A glutamate projects from a helix of large ribosomal subunit protein uL29, from Candidatus Daviesbacteria, and the starting nanobody gathers hydrogen bonds around it with CDR2, one of its binding loops. The other loops, CDR1 and CDR3, cover neighboring helical surfaces and the target's tail. None of these binders was made or assayed, so every structure and outcome is a prediction.

Target sequence: MKRNDFAEIKKMELKPLLERVKKERQELAGLILEQGQNKLKDLKTVQKRKRNIARMLTVISQKEQLSELEVENKQSLKF

Starting nanobody: QVQLVESGGGLVQAGGSLRLSCAASGYTFYRPSSGWFRQAPGKEREGVAAMGSRTGRTLYADSVKGRFTISRDKGKNTVYLQMDSLKPEDTATYYCAAFVVERLEAEVLHWGQGTQVTVSS

The predicted pose of the binder on its target:
Amino acid sequence: MKRNDFAEIKKMELKPLLERVKKERQELAGLILEQGQNKLKDLKTVQKRKRNIARMLTVISQKEQLSELEVENKQSLKF
Amino acid sequence: QVQLVESGGGLVQAGGSLRLSCAASGYTFYRPSSGWFRQAPGKEREGVAAMGSRTGRTLYADSVKGRFTISRDKGKNTVYLQMDSLKPEDTATYYCAAFVVERLEAEVLHWGQGTQVTVSS
């Protein structure tokens, strides 16, 4: 399974997606440590992880904008 | 770790005003929407005011429209609730909340500790 398939990310709700980004950032920090210790064979792995996190953050921003517009359009939010 | 700290509560006479503050710390990659909830003794917690993180758009409970104003300090992680024309029924513990919206429903990620507001007649 592709780790950060864009179609899969777009389907996720905001709260799980935020938790996914938190986890990905923790894993990236580990990979960056391995890179600094010269233990990482494929240096493009760090770049791929950074790009995937950026994509997830873009999706989060888009979902927030749509949610805020929906709240404004309906003049309603269930607390 | 995210923390929300409320302040500004107290005792005030009906018709008076208070301004609540909520100082947030610990945000990293994402800043959620902000809002205020309240809970009177023996009652369920209810939403009072909300502000969208991206747009700054606001929404109020019908019971406080025209009397309460939510705002934020753009250069700081502080959200305010200006409460004017206070009534005894506004007496409650007021909570700051950080939340996301899914399907027109606020899902709270973090709660503050609460600050007491008491409005005497």

Residues are numbered sequentially along each chain, not by an antibody scheme, which makes that glutamate the target's Glu68. Each round makes one swap in the binder and compares it with the baseline, the best design so far.

## Round 1: Phe29

What happens on changing phenylalanine 29 to isoleucine? The design ranks lower, and the swap is dropped. In CDR1, Phe29 lies against the target's Val21, Lys22, Arg25 and Leu57, whereas Ile29 cannot be placed reliably. A broad ring may suit this patch better than a short, branched chain.

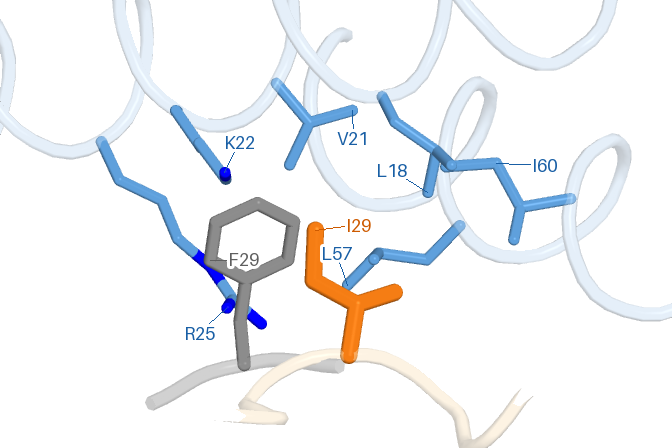
Phenylalanine 29 to isoleucine, with the old side chain gray, the new one orange, and target residues including Val21, Arg25 and Leu57 blue. Dashes in these pictures mark polar contacts in a single prediction; only those that persist from model to model count as bonds in the text.

## Round 2: Phe29

How does phenylalanine 29 to tyrosine fare? It ranks about level, so the baseline stays. The ring still meets the target's Val21, Arg25 and Leu57, though not Lys22. The binder's Tyr30 and Ser53 lose their hydrogen bonds to target Glu64 at no evident net cost. Keeping an aromatic ring may be what counts.

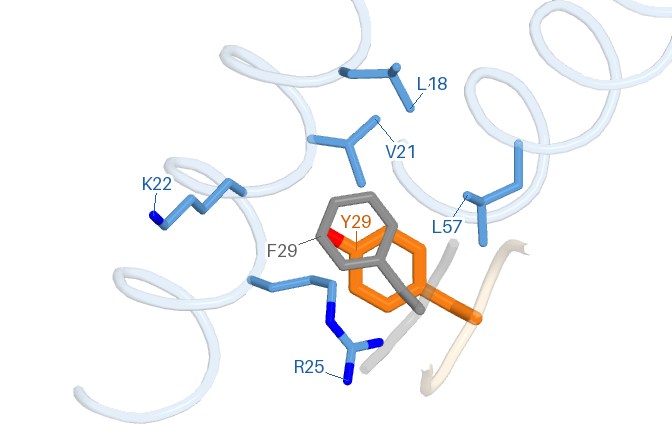
Phenylalanine 29 to tyrosine, beside the target's Val21, Lys22, Arg25 and Leu57.

## Round 3: Ser53

Does changing serine 53 to alanine matter in CDR2? It is expected to reduce affinity and is discarded. Without a hydroxyl, the residue loses its hydrogen bond to the target's Glu64, keeping only a backbone bond to Glu68. The binder's Phe99 and Ala106 also come off target Leu77, so the cause cannot be pinned on the hydroxyl.

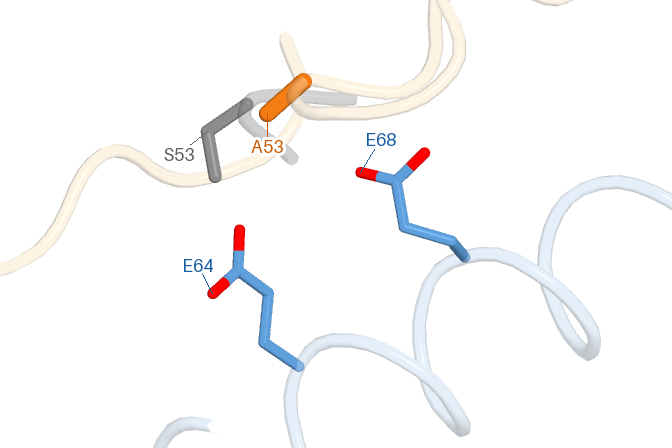
Serine 53 to alanine, with the target's Glu64 and Glu68.

## Round 4: Ser33

What comes of serine 33 to threonine? It comes out behind in the prediction, and serine stays. This CDR1 serine only grazes the target's Glu68, and the model gives threonine no dependable placement. Its extra methyl group might crowd the site, but the contacts do not settle the cause.

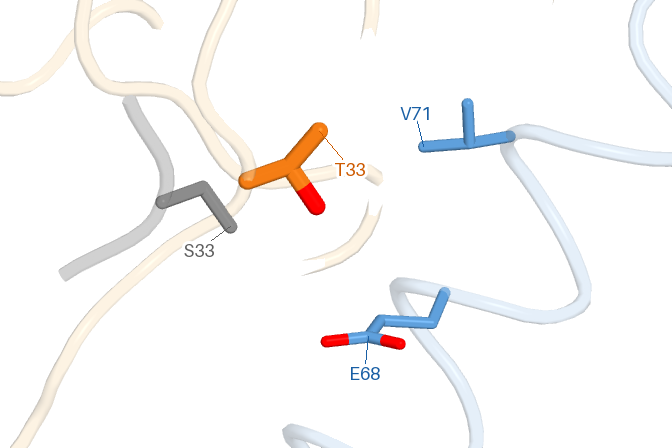
Serine 33 to threonine, near the target's Glu68 and Val71.

## Round 5: Ser53

Where does serine 53 to tyrosine land? It finishes about even with the baseline, which stands. Tyrosine gives up serine's hydrogen bonds to the target's Glu64 and Glu68 and merely brushes Glu68. Those bonds therefore look dispensable, and their role alone cannot explain alanine's setback.

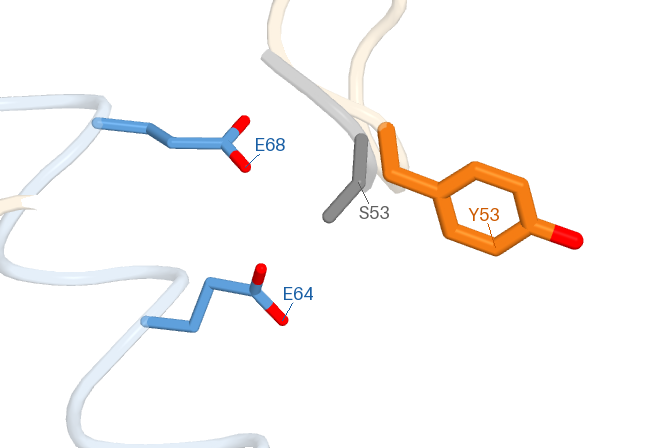
Serine 53 to tyrosine, next to the target's Glu64 and Glu68.

## Round 6: Gly52

What is the effect of glycine 52 to leucine? The design comes out ahead in the prediction and becomes the baseline. Glycine, with no side chain, hardly reaches the target's Glu68. Leucine extends from CDR2 to rest on both Glu68 and Val71.

The binder's Leu59 now meets target Val71 too, and its Val108 gains a backbone hydrogen bond to target Lys15. The benefit plausibly comes from covering nonpolar surface, which even a glutamate offers along its carbon stem.

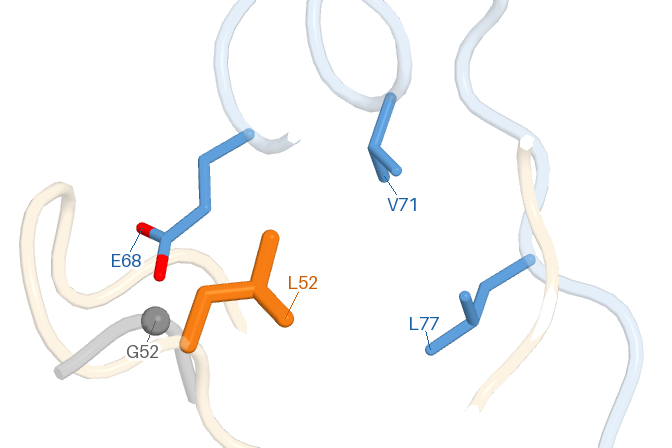
Glycine 52 to leucine, with the target's Glu68, Val71 and Leu77.

## Round 7: Arg103

Does arginine 103 to lysine shift the ranking? Hardly at all, and arginine is retained. Either side chain forms a salt bridge from CDR3 to the target's Glu13, suggesting that the shape of the positive group matters little here.

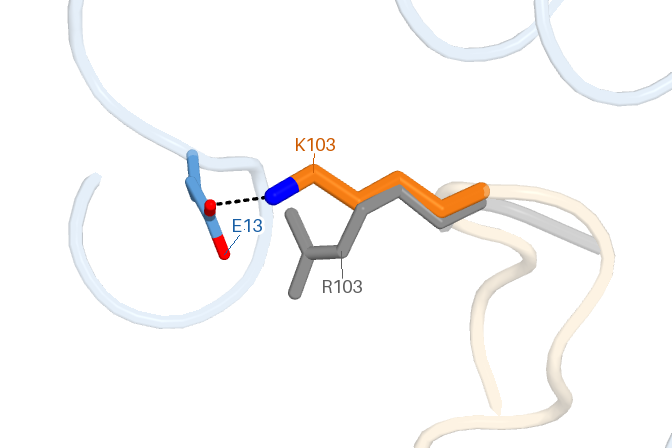
Arginine 103 to lysine, beside the target's Glu13.

## Round 8: Arg57

How does the design respond to changing arginine 57 to leucine? Predicted affinity is about the same, so the swap is set aside. This CDR2 position still leans on the target's Glu72 but no longer forms a salt bridge with it. Exposed charge pairs often contribute little because water competes for both partners, which may apply here.

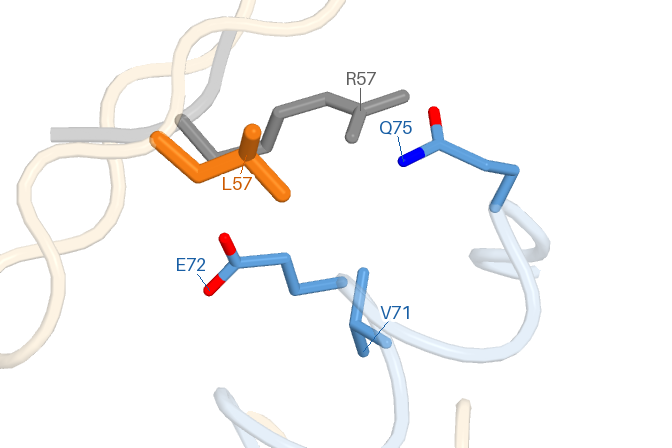
Arginine 57 to leucine, near the target's Val71, Glu72 and Gln75.

## Round 9: Phe99

What does phenylalanine 99 to tyrosine do in CDR3? It ranks roughly the same and is not adopted. Phenylalanine sits against the target's Leu77, which the more polar tyrosine only skims. The binder's Ala106 picks up target Phe79, while its Arg54 loses polar links to target Ser61 and Glu64. These shifts may offset one another.

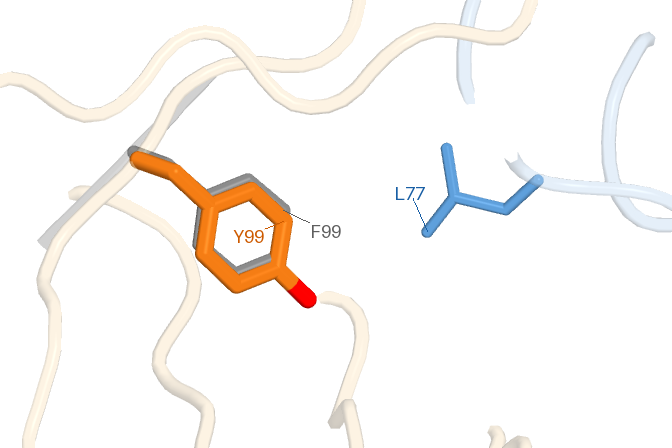
Phenylalanine 99 to tyrosine, with the target's Leu77.

## Round 10: Leu104

Would leucine 104 to phenylalanine make a difference? The prediction is essentially a tie, and leucine remains. Both CDR3 residues nestle against the target's Glu70, Val71 and Lys74 and make a backbone-to-backbone hydrogen bond with Lys78. The ring apparently fits but finds no new partner.

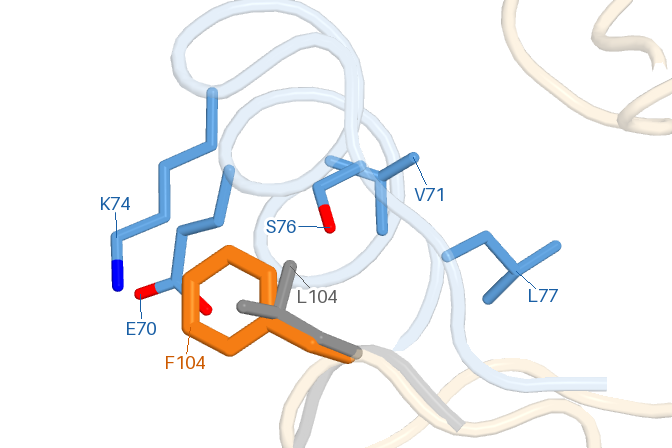
Leucine 104 to phenylalanine, among the target's Glu70, Val71 and Lys74.

## Round 11: Val101

How does valine 101 to isoleucine compare? It comes out level, leaving the baseline in place. Isoleucine keeps this CDR3 position's contacts with the target's Ser67 and Leu77 and adds Glu68 and Val71. Polar contacts vanish elsewhere, including the salt bridge from binder Arg57 to target Glu72. More local packing need not improve the whole interface.

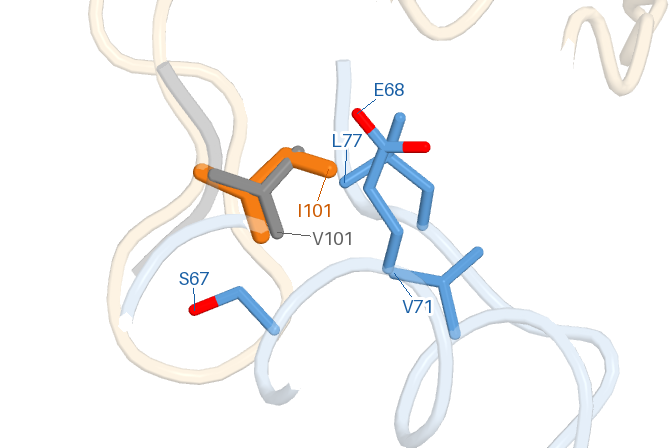
Valine 101 to isoleucine, with the target's Ser67, Glu68, Val71 and Leu77.

## Round 12: Tyr30

What follows from tyrosine 30 to isoleucine in CDR1? Expected affinity scarcely moves, and tyrosine is kept. Tyrosine touches the target's Leu18, Ile60 and Glu64 and hydrogen-bonds to Glu64, while isoleucine reaches only Leu18. The contacts do not explain why so much can be given up.

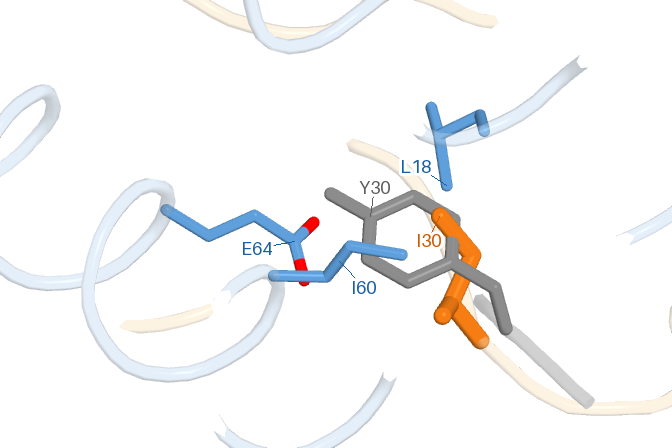
Tyrosine 30 to isoleucine, beside the target's Leu18, Ile60 and Glu64.

## Round 13: Val100

Where does valine 100 to leucine rank? It sits alongside the baseline and is not carried forward. The longer CDR3 side chain keeps the target's Leu14 and also reaches Lys15. Binder Glu107 gains a salt bridge to that lysine as binder Arg57 loses its own to target Glu72, perhaps an even trade.

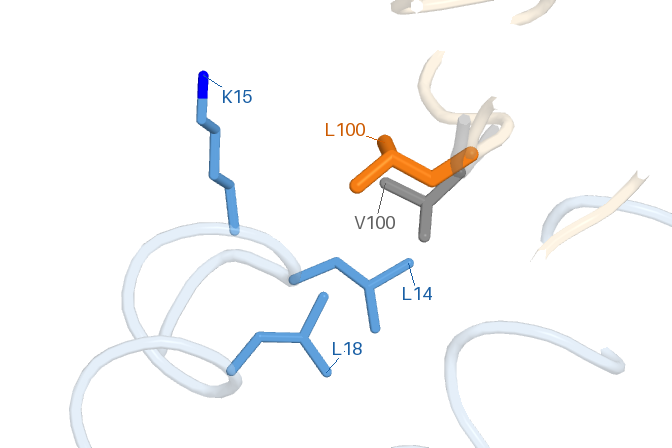
Valine 100 to leucine, near the target's Leu14, Lys15 and Leu18.

## Round 14: Phe99

What about phenylalanine 99 to leucine? This swap is expected to enhance affinity, and it joins Leu52 in the baseline. The ring's contact with the target's Leu77 disappears, and leucine makes no lasting contact with the target.

Elsewhere in CDR3, Glu107 settles against target Lys15 and forms a salt bridge, and Arg103 adds packing against target Glu13. Other contacts lapse, including the hydrogen bond from binder Ser33 to target Glu68. The effect seems indirect: a smaller residue may let the loop sit more favorably.

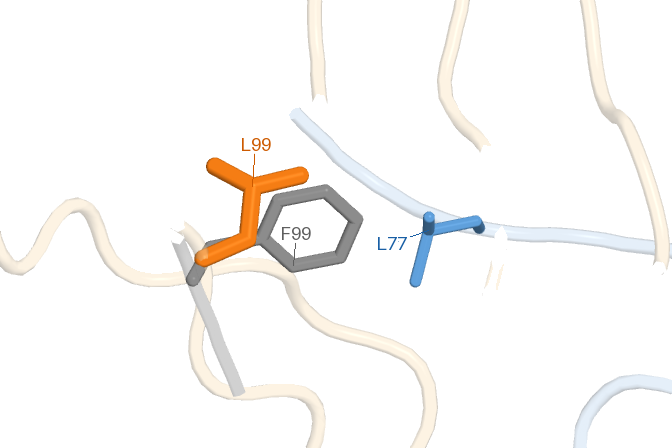
Phenylalanine 99 to leucine, shown with the target's Leu77.

## Round 15: Phe29

How does phenylalanine 29 to leucine turn out? It ranks lower and is rejected. In this baseline the ring spans the target's Leu18, Val21, Lys22, Arg25 and Leu57, of which leucine retains only Leu57. With isoleucine also behind and tyrosine level, the likely preference is for a wide aromatic face, beyond simple hydrophobicity.

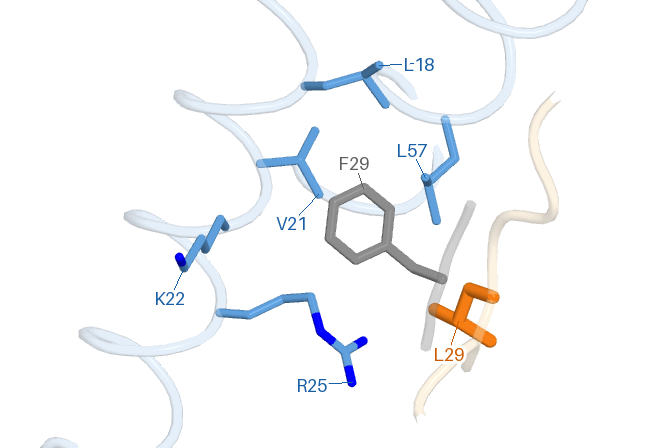
Phenylalanine 29 to leucine, with the target's Leu18, Val21, Lys22, Arg25 and Leu57.

## Round 16: Ser53

What results from serine 53 to aspartate? The ranking is about unchanged, so serine stays. The side-chain hydrogen bonds to the target's Glu64 and Glu68 go, while the backbone bond to Glu68 survives. A negative charge near glutamates would ordinarily be unfavorable, and the contacts leave this tolerance unexplained.

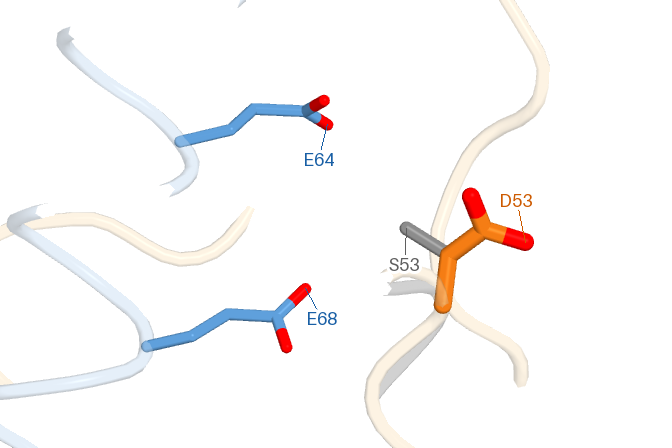
Serine 53 to aspartate, near the target's Glu64 and Glu68.

## Round 17: Thr55

Does threonine 55 to tyrosine alter the prediction? The designs finish about even, and the baseline holds. Tyrosine exchanges threonine's side-chain hydrogen bond to the target's Glu68 for packing along Gln65, Glu68 and Leu69. The backbone bond to Glu68 persists, which may help this CDR2 position accept either residue.

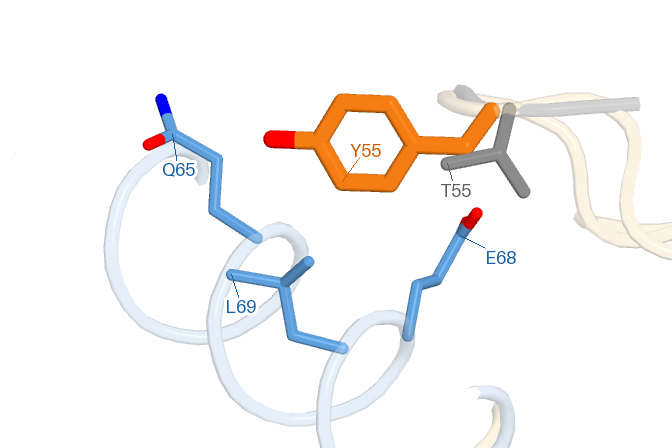
Threonine 55 to tyrosine, beside the target's Gln65, Glu68 and Leu69.

## The resulting design

The best design combines glycine 52 to leucine with phenylalanine 99 to leucine. It ranks far higher than the starting nanobody, and its interface is predicted with confidence.

Final sequence: QVQLVESGGGLVQAGGSLRLSCAASGYTFYRPSSGWFRQAPGKEREGVAAMLSRTGRTLYADSVKGRFTISRDKGKNTVYLQMDSLKPEDTATYYCAALVVERLEAEVLHWGQGTQVTVSS

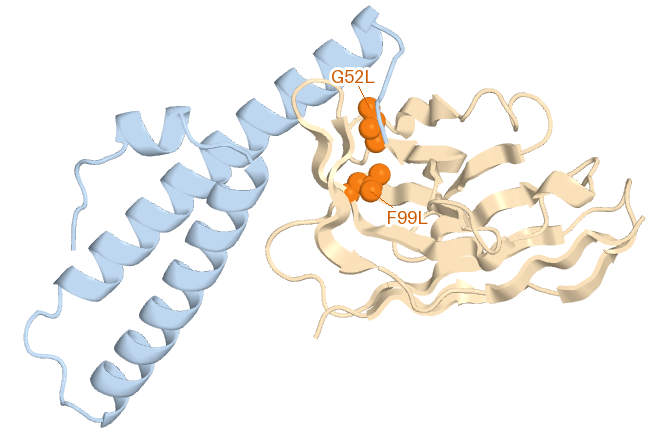
The whole final complex, with the target pale blue, the binder pale orange, and the changed side chains, Leu52 and Leu99, as orange spheres.

## What this target wants

In CDR1, the predictions favor an aromatic ring at position 29, spread over the target's patch around Val21, Arg25 and Leu57. In CDR2, they favor leucine over glycine at position 52, covering target Glu68 and Val71, while the binder's backbone at positions 53 to 55 hydrogen-bonds to Glu68.

In CDR3, they favor leucine over an aromatic residue at position 99, probably for its effect on the loop. The modelled loop places hydrophobic residues at positions 100, 101 and 104 against target Leu14, Leu77 and Val71, respectively, and pairs its backbone with target Lys78. It also matches charges, with binder Arg103 facing target Glu13 and binder Glu107 facing target Lys15.

The predictions argue against isoleucine or leucine at binder position 29, threonine at 33 and alanine at 53, although 53 accepts serine, tyrosine and aspartate, all of which carry polar groups. They show no clear reward for the larger side chains tried at positions 55, 100, 101 and 104. Added bulk is favored only at position 52, where the binder starts with no side chain to meet the target's helix.